# Minibinder designs against a Paenibacillus phage tail terminator family protein

Target sequence: MIETLNGIKGKLHELEPEIPIYNEQVGEGNQGPAFLVMQIKSEQLNGLNGRYIRTTQYDVEYFPDLNSPSKIEDCRSMGERLYEALAFINVNGQIRAKAMSYEIINRVLHFHVNFTVTLFEEKPVEPKMQKLEEEVRT

Starting binder sequence: DEELEGLDKPRWSRLYARKQSLRTRLARAGGAEARRLERQIREVRSEMGWAFFEAAAKRAKRRAQ

This is the structural model for those sequences.
């Protein structure tokens, strides 16, 4: 769900334009603060007529400045701000977060958020000429 | 690699090994055990992130001398 990830990154950038945003691990030259955003779960429920529902769960981690004397409070404050900032994201239209929670572990904020989108499977183009290939083989 | 300069490699190796062990256990876990393992994985990832920040701070400090 690259569009959902970009929607999250967009809201984080609006909130803190100077704080870098990484995937999976923190990048070169950074000593904080930083965001780290990872998709940690994806689920899909197939429906009728090519309709399906995809729910993705993200972990948004916030590392306060390494030298901050108030890292736990920095995390708590950011957690409350993220409830508002990530309530809606822009993914070809606006989508609302379905569930949000956070915890502070080892002076890092771990913010959990879920997004659910309804998608439609594209109709296949006409089948390939498999019949012709089979005839050639015989 | 420049981004690995200053990294406490023995600490990183222990954290990485622990993370992989927890992920293996999580693959077979359910219910409350899975939630506990997921929290432990988050603990390890947080510490790995700090290891990277500490390395970056060391590099920045050397350049500022």
């Amino acid at each position: 769900m690259i569009e959902t990830l970009n929607g999250i990154k967009g809201k984080l950038h609006e909130l803190e334009p100077e704080i870098p945003i990484y995937n999976e691990q923190v990048g070169e030259g950074n000593q904080g603060p930083a965001f780290l955003v990872m998709q940690i779960k994806s689920e899909q429920l197939n429906g009728l007529n090519g309709r399906y529902i995809r729910t993705t769960q993200y972990d948004v981690e916030y590392f306060p400045d390494l030298n901050s004397p108030s890292k736990i409070e920095d995390c708590r404050s950011m957690g409350e701000r993220l409830y508002e900032a990530l309530a809606f994201i822009n993914v070809n239209g606006q989508i609302r977060a379905k569930a949000m929670s956070y915890e502070i572990i080892n002076r890092v904020l771990h913010f959990h958020v879920n997004f659910t989108v309804t998608l439609f499977e594209e109709k296949p183009v006409e089948p390939k000429m498999q019949k012709l290939e089979e005839e050639v083989r015989t | 690699d420049e981004e690995l300069e200053g990294l406490d490699k023995p600490r990183w190796s222990r954290l990485y090994a622990r993370k992989q062990s927890l992920r293996t256990r999580l693959a077979r876990a359910g219910g409350a055990e899975a939630r506990r393992l997921e929290r432990q994985i988050r603990e390890v990832r947080s510490e790995m992130g700090w290891a990277f920040f500490e390395a970056a701070a060391k590099r920045a400090k050397r350049r500022a001398q």

All structures and outcomes here were computed, and no binding was measured.

## Design 1

F52D + A56V was predicted to be severely damaging. On the binder's second helix, Phe52 had rested against target Gln25 and Val26, whereas Asp52 only grazed Gln25. Val56 added a contact with target Gly29, but this apparently could not offset the lost nonpolar cover.

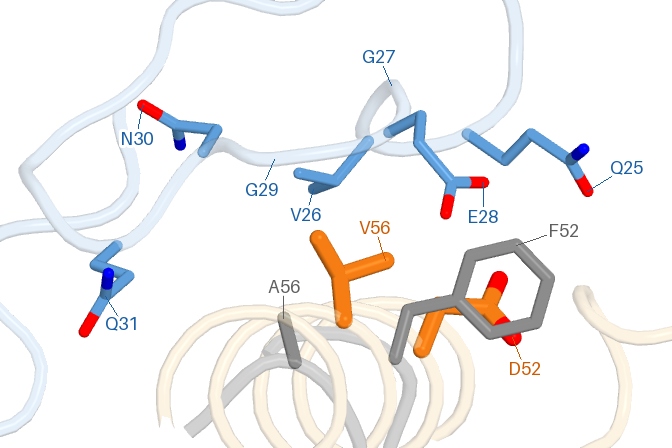
F52D and A56V beside target Gln25, Val26, Gly29 and Asn30, with old side chains gray, new ones orange and target residues blue. Throughout, dashed lines are the polar contacts of just the one model drawn; the description keeps to bonds found in a majority of the models.

## Design 2

The calculation strongly disfavored R42T + R45E + A56P, and no reliable complex emerged. Binder Arg42 had formed a salt bridge with target Glu103, and Arg45 with Asp59 and Glu61. Glutamate may have been repelled by this acidic patch, and proline may have distorted the helix.

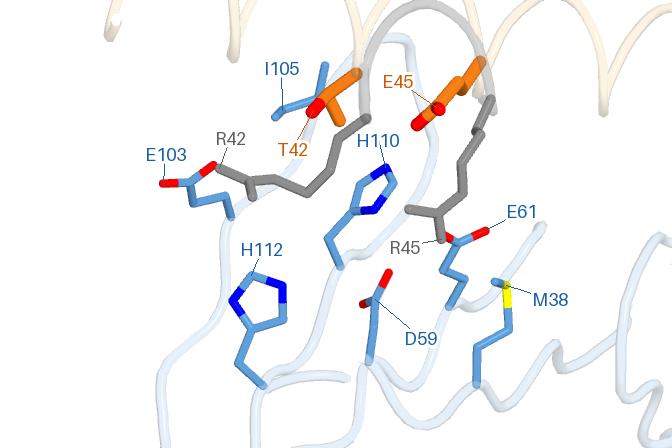
R42T and R45E near target Asp59, Glu61 and Glu103.

## Design 3

With R42Q + R45M + F53L, predicted binding was greatly reduced and the binder's placement became uncertain. Neutral side chains could not keep the arginines' salt bridges, and leucine probably could not fill the space Phe53 had occupied among target Val26, Ala34 and Phe63.

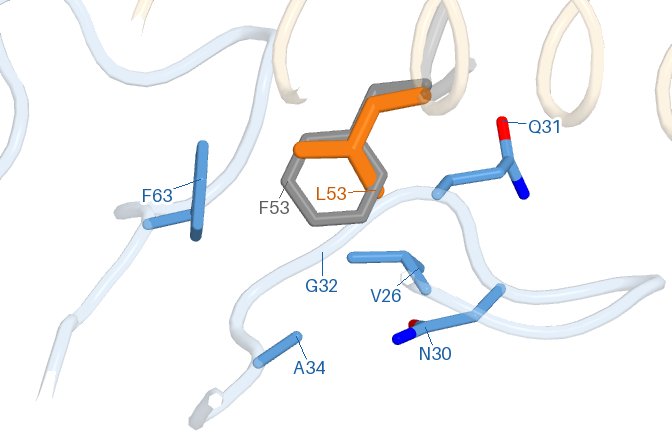
F53L among target Val26, Gln31, Ala34 and Phe63.

## Design 4

R42Q + S46N + A51V was disfavored by the calculation. Binder Asn46 gained hydrogen bonds to the target's Ile105 backbone and Asn106, but Gln42 kept only His110, losing Glu103, Ile105 and His112. Binder Arg45 also separated from target Asp59, so the losses may have outweighed the gains.

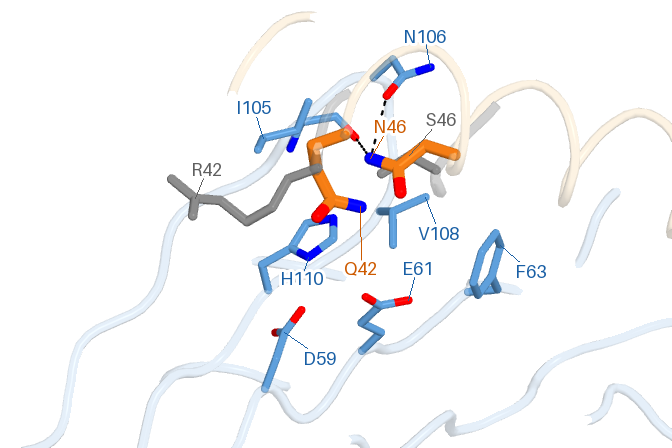
S46N and R42Q near target Ile105, Asn106 and His110.

## Design 5

E43Q + R45V + S46M was predicted to be highly damaging, leaving no dependable binding geometry. Valine could not replace the salt bridges of binder Arg45, nor methionine the hydrogen bond from Ser46 to target His110. Either loss could have contributed.

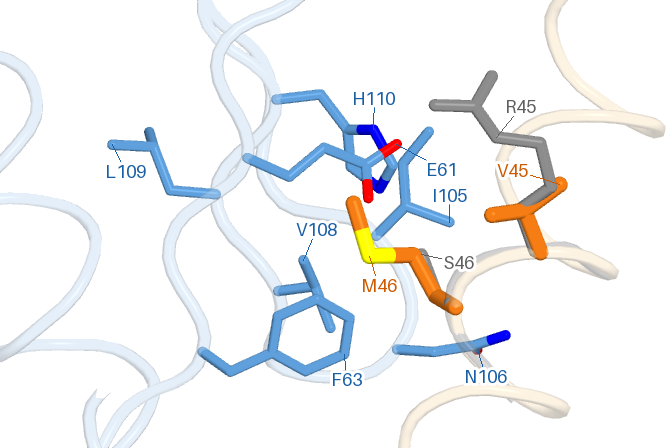
S46M and R45V, overlaid on the earlier pose, near target Glu61, Val108 and His110.

## Design 6

Predicted binding was improved by E3R + G49I + F52L, which became the best design so far. In the binder's N-terminal loop, Arg3 replaced a like charge beside target Glu28 with an opposite one. Ile49 reached target Val26 and Phe63, where glycine had offered almost nothing, and Leu52 still covered Val26. Better charge matching and nonpolar packing may both have helped.

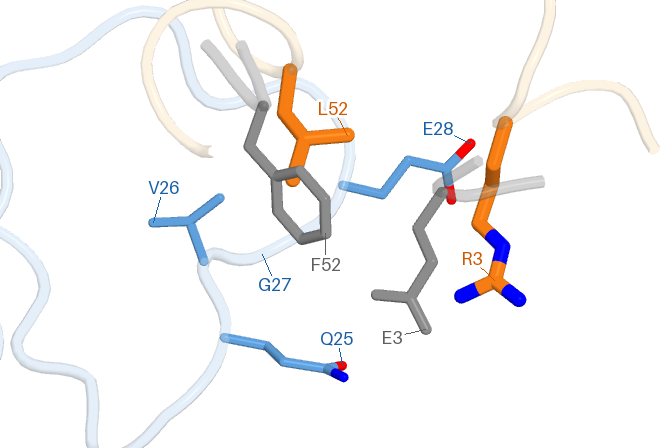
E3R and F52L near target Gln25, Val26 and Glu28.

## Design 7

The calculation favored T24R + R39Y + S46D, and all three were carried forward. Binder Tyr39 lay against target Ile105, while Asp46 hydrogen-bonded to His110 and met Asn106 and Val108. These gains seemingly outweighed placing an acid near target Glu61. Arg24, on the binder's first helix, made no lasting target contact.

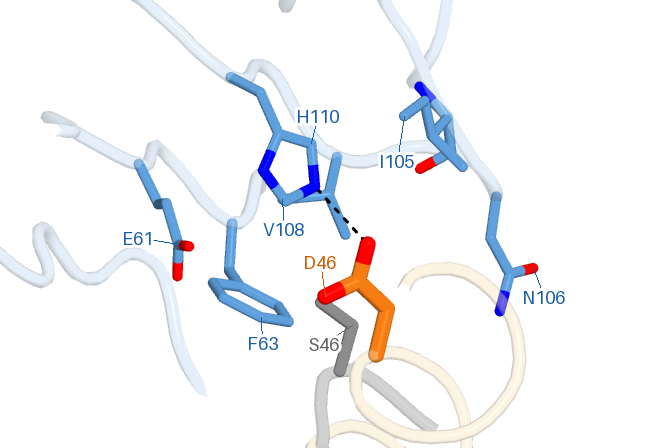
S46D among target Glu61, Asn106, Val108 and His110.

## Design 8

R45K + F53Y sharply reduced predicted binding relative to design 7. Binder Lys45 kept the charge but lost arginine's contacts with target Met38 and Glu61, suggesting that reach and shape mattered too. Tyr53 retained phenylalanine's neighbors, although burying its hydroxyl may have carried a cost.

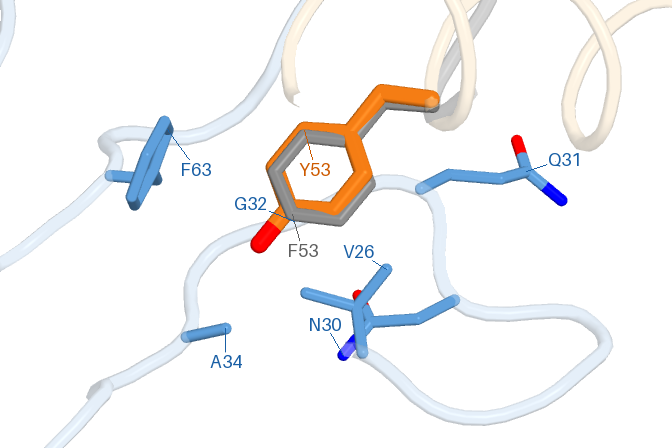
F53Y among target Val26, Asn30, Gln31 and Phe63.

## Design 9

R42L + I49M + A56S was predicted to be tolerated, and design 7 remained the best so far. Binder Leu42 kept target Ile105 but lost His110, Met49 reached Val26 as well as Phe63, and Ser56 hydrogen-bonded to the backbone of Gly29 and Asn30. The new contacts brought no evident net benefit.

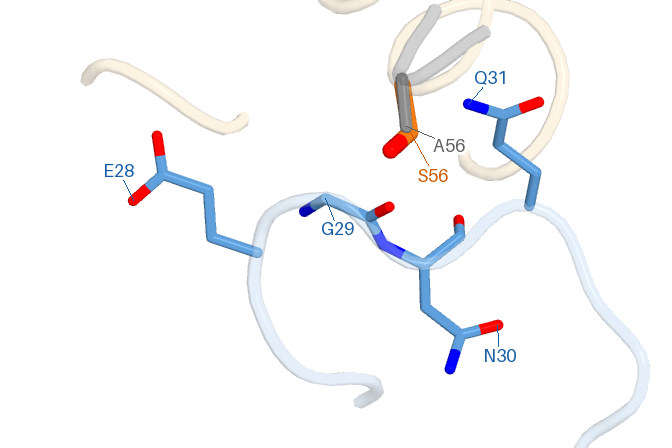
A56S beside target Gly29, Asn30 and Gln31.

## Design 10

R42L + A51L was predicted to be advantageous and became the best design so far. Binder Leu42 touched target Ile105 and His110, as arginine had, while position 51 stayed off the interface. The contacts did not explain the gain, though leucine plausibly suited the nonpolar Ile105.

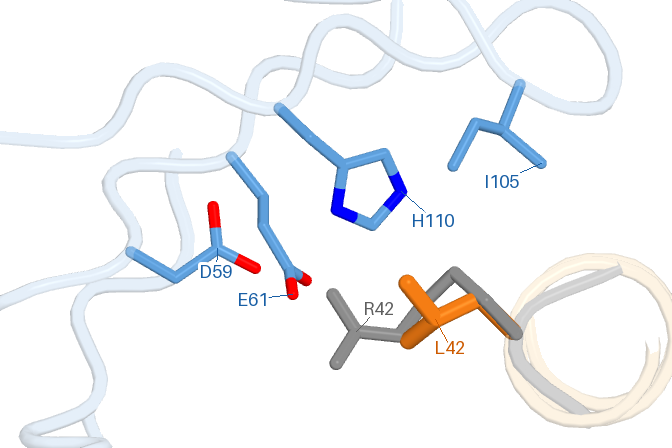
R42L near target Ile105 and His110.

## Design 11

E47D + W50T was heavily disfavored, and the binder could not be placed reliably. Its Trp50 had nestled among target Phe63, Pro64, Leu66, Lys71, Arg107 and Val108, and hydrogen-bonded to the Asn106 backbone. Threonine was probably too small for this pocket, and Asp47 may have fallen short of glutamate's partners, target Asn106 and Arg107.

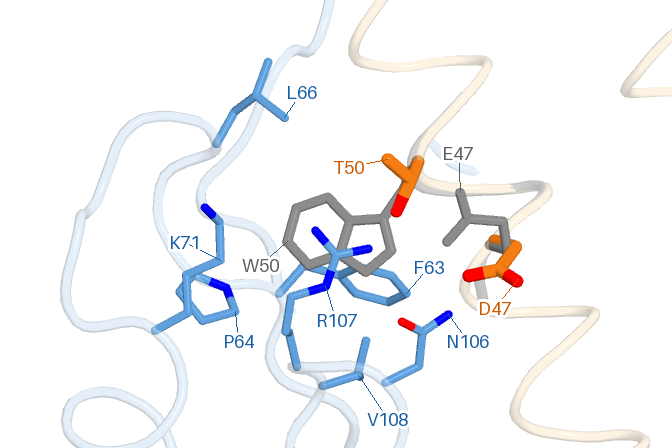
W50T and E47D, overlaid on the earlier pose, near target Phe63, Leu66, Asn106 and Arg107.

## Design 12

Predicted binding was reduced with E43Y + I49P + A57N. Binder Tyr43 kept its contacts with target Ile105 and Asn106, Pro49 still met Phe63, and Asn57 traded Gln31 for Leu66. The contacts offered little explanation, but a mid-helix proline may have strained the binder.

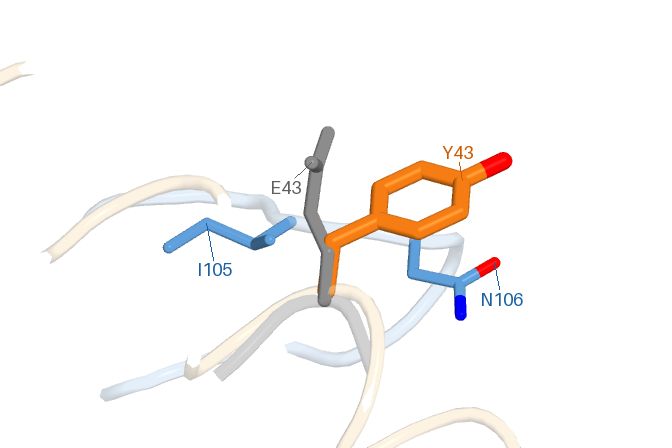
E43Y beside target Ile105 and Asn106.

## Design 13

The calculation strongly disfavored W50F + F53T + A56I and gave no trustworthy complex. Binder Phe50 lacked tryptophan's hydrogen-bond donor, and Thr53 lacked the ring that had met target Val26 and Phe63. Shrinking both aromatic residues probably hollowed out the interface.

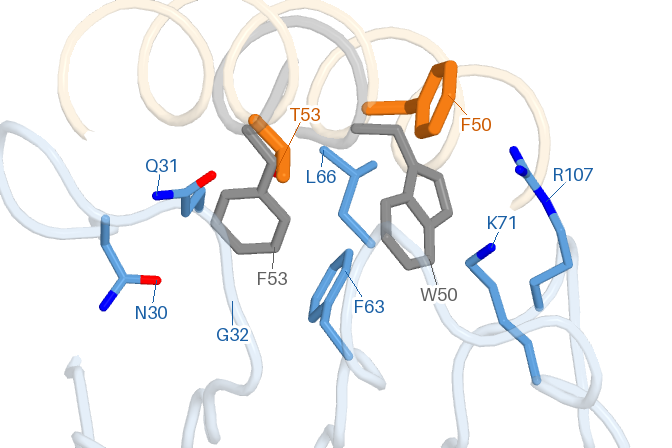
W50F and F53T, overlaid on the earlier pose, near target Gln31, Phe63 and Leu66.

## Design 14

E2M + E43L + L52V was predicted to be damaging. Binder Met2 removed a like charge near target Glu28, but Leu43 lost the backbone hydrogen bond to Asn106, and the shorter Val52 only brushed Val26. Binder Glu47 also lost its salt bridge to target Arg107. Together these losses may explain the decline.

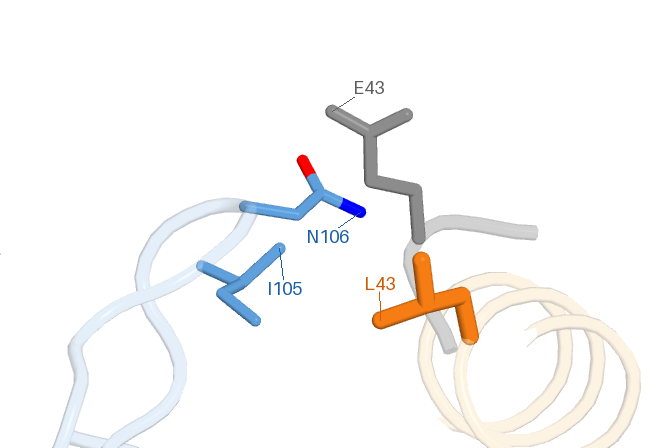
E43L beside target Ile105 and Asn106.

## Design 15

R45I + E47S + F53M greatly reduced predicted binding. Binder Ile45 and Ser47 gave up the salt bridges to target Glu61 and Arg107. The flexible Met53 kept target Phe63 but left Val26 for Leu66, and binder Trp50 lost its hydrogen bond, suggesting a broadly loosened fit.

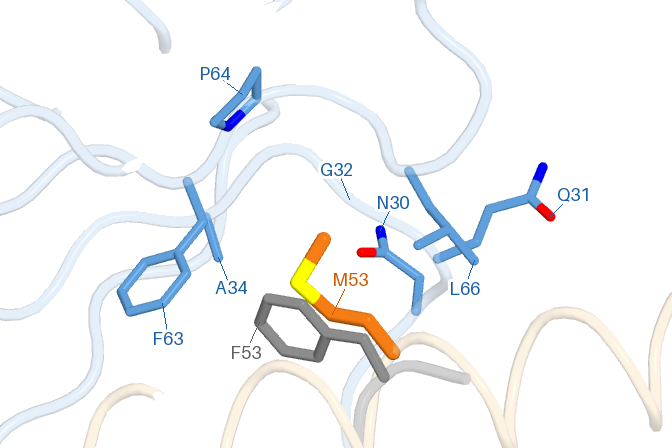
F53M among target Gln31, Phe63 and Leu66.

## Design 16

L42W + E47Q + W50Q was predicted to be severely damaging, with no credible bound arrangement. Binder Gln50 likely left the tryptophan pocket underfilled, Gln47 had no charge to pair with target Arg107, and Trp42 may have crowded Ile105 and His110.

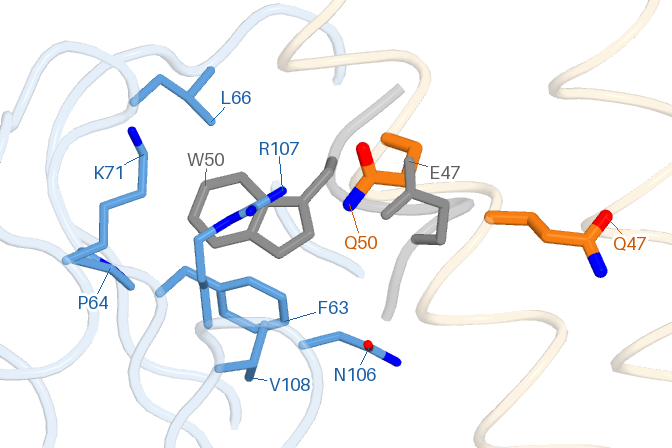
W50Q and E47Q near target Phe63, Leu66, Asn106 and Arg107.

## Design 17

With E43I + R45Q + A56F, predicted binding fell steeply. Binder Gln45 lost target Glu61, and Ile43 lost the backbone hydrogen bond to Asn106. Phe56 spread along target Glu28 to Asn30, which apparently did not compensate.

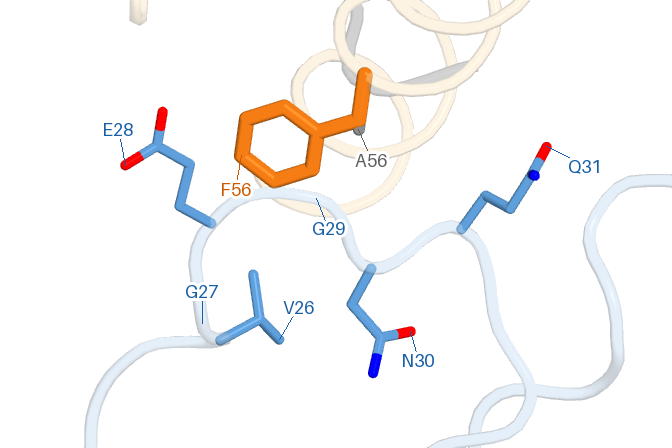
A56F along target Glu28, Gly29 and Asn30.

## Design 18

E2D + Y16F left predicted binding essentially unchanged and was not kept. Binder Asp2 no longer lay close to target Glu28, and position 16, on the first helix, had no stable target contact with either ring.

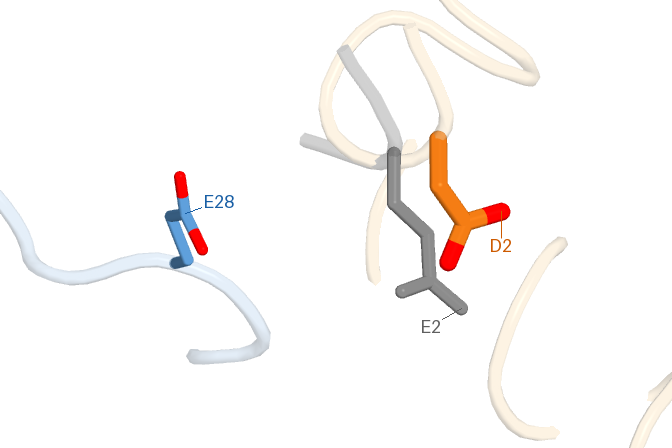
E2D with target Glu28.

## What the predictions favored

Design 10 was the best overall, with a confidently modelled interface and predicted binding far better than the starting binder's. It carried E3R + T24R + R39Y + R42L + S46D + G49I + A51L + F52L.

Final sequence: DERLEGLDKPRWSRLYARKQSLRRRLARAGGAEARRLEYQILEVRDEMIWLLFEAAAKRAKRRAQ

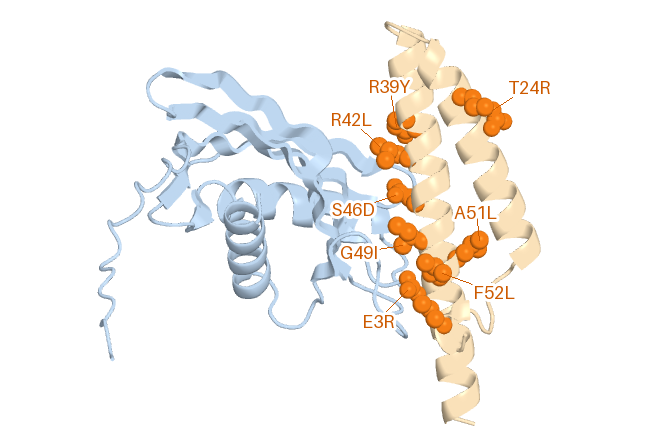
The whole final complex, with the target pale blue, the binder pale orange and side chains that differ from the start as orange spheres.

Substitutions always came in groups, so preferences at single positions remained inferences. The binder's second helix carried the interface, and the predictions favored keeping Trp50 in the pocket around target Phe63, Leu66 and Val108, Phe53 between Val26 and Phe63, and Arg45 paired with Glu61. Every design that replaced one of these fared far worse, even with a similar side chain.

Around that core, the calculation favored nonpolar or aromatic side chains: binder Tyr39 and Leu42 against target Ile105, Ile49 against Phe63, and Leu52 against Val26. Its preferred polar pairings were binder Asp46 with target His110, Glu47 with Asn106 and Arg107, Glu43 beside Asn106, and Arg3 near Glu28. The predictions argued against shrinking the aromatic anchors, breaking the salt bridges to target Glu61 and Arg107, putting a short or acidic side chain at binder position 52, and introducing proline into the binding helix.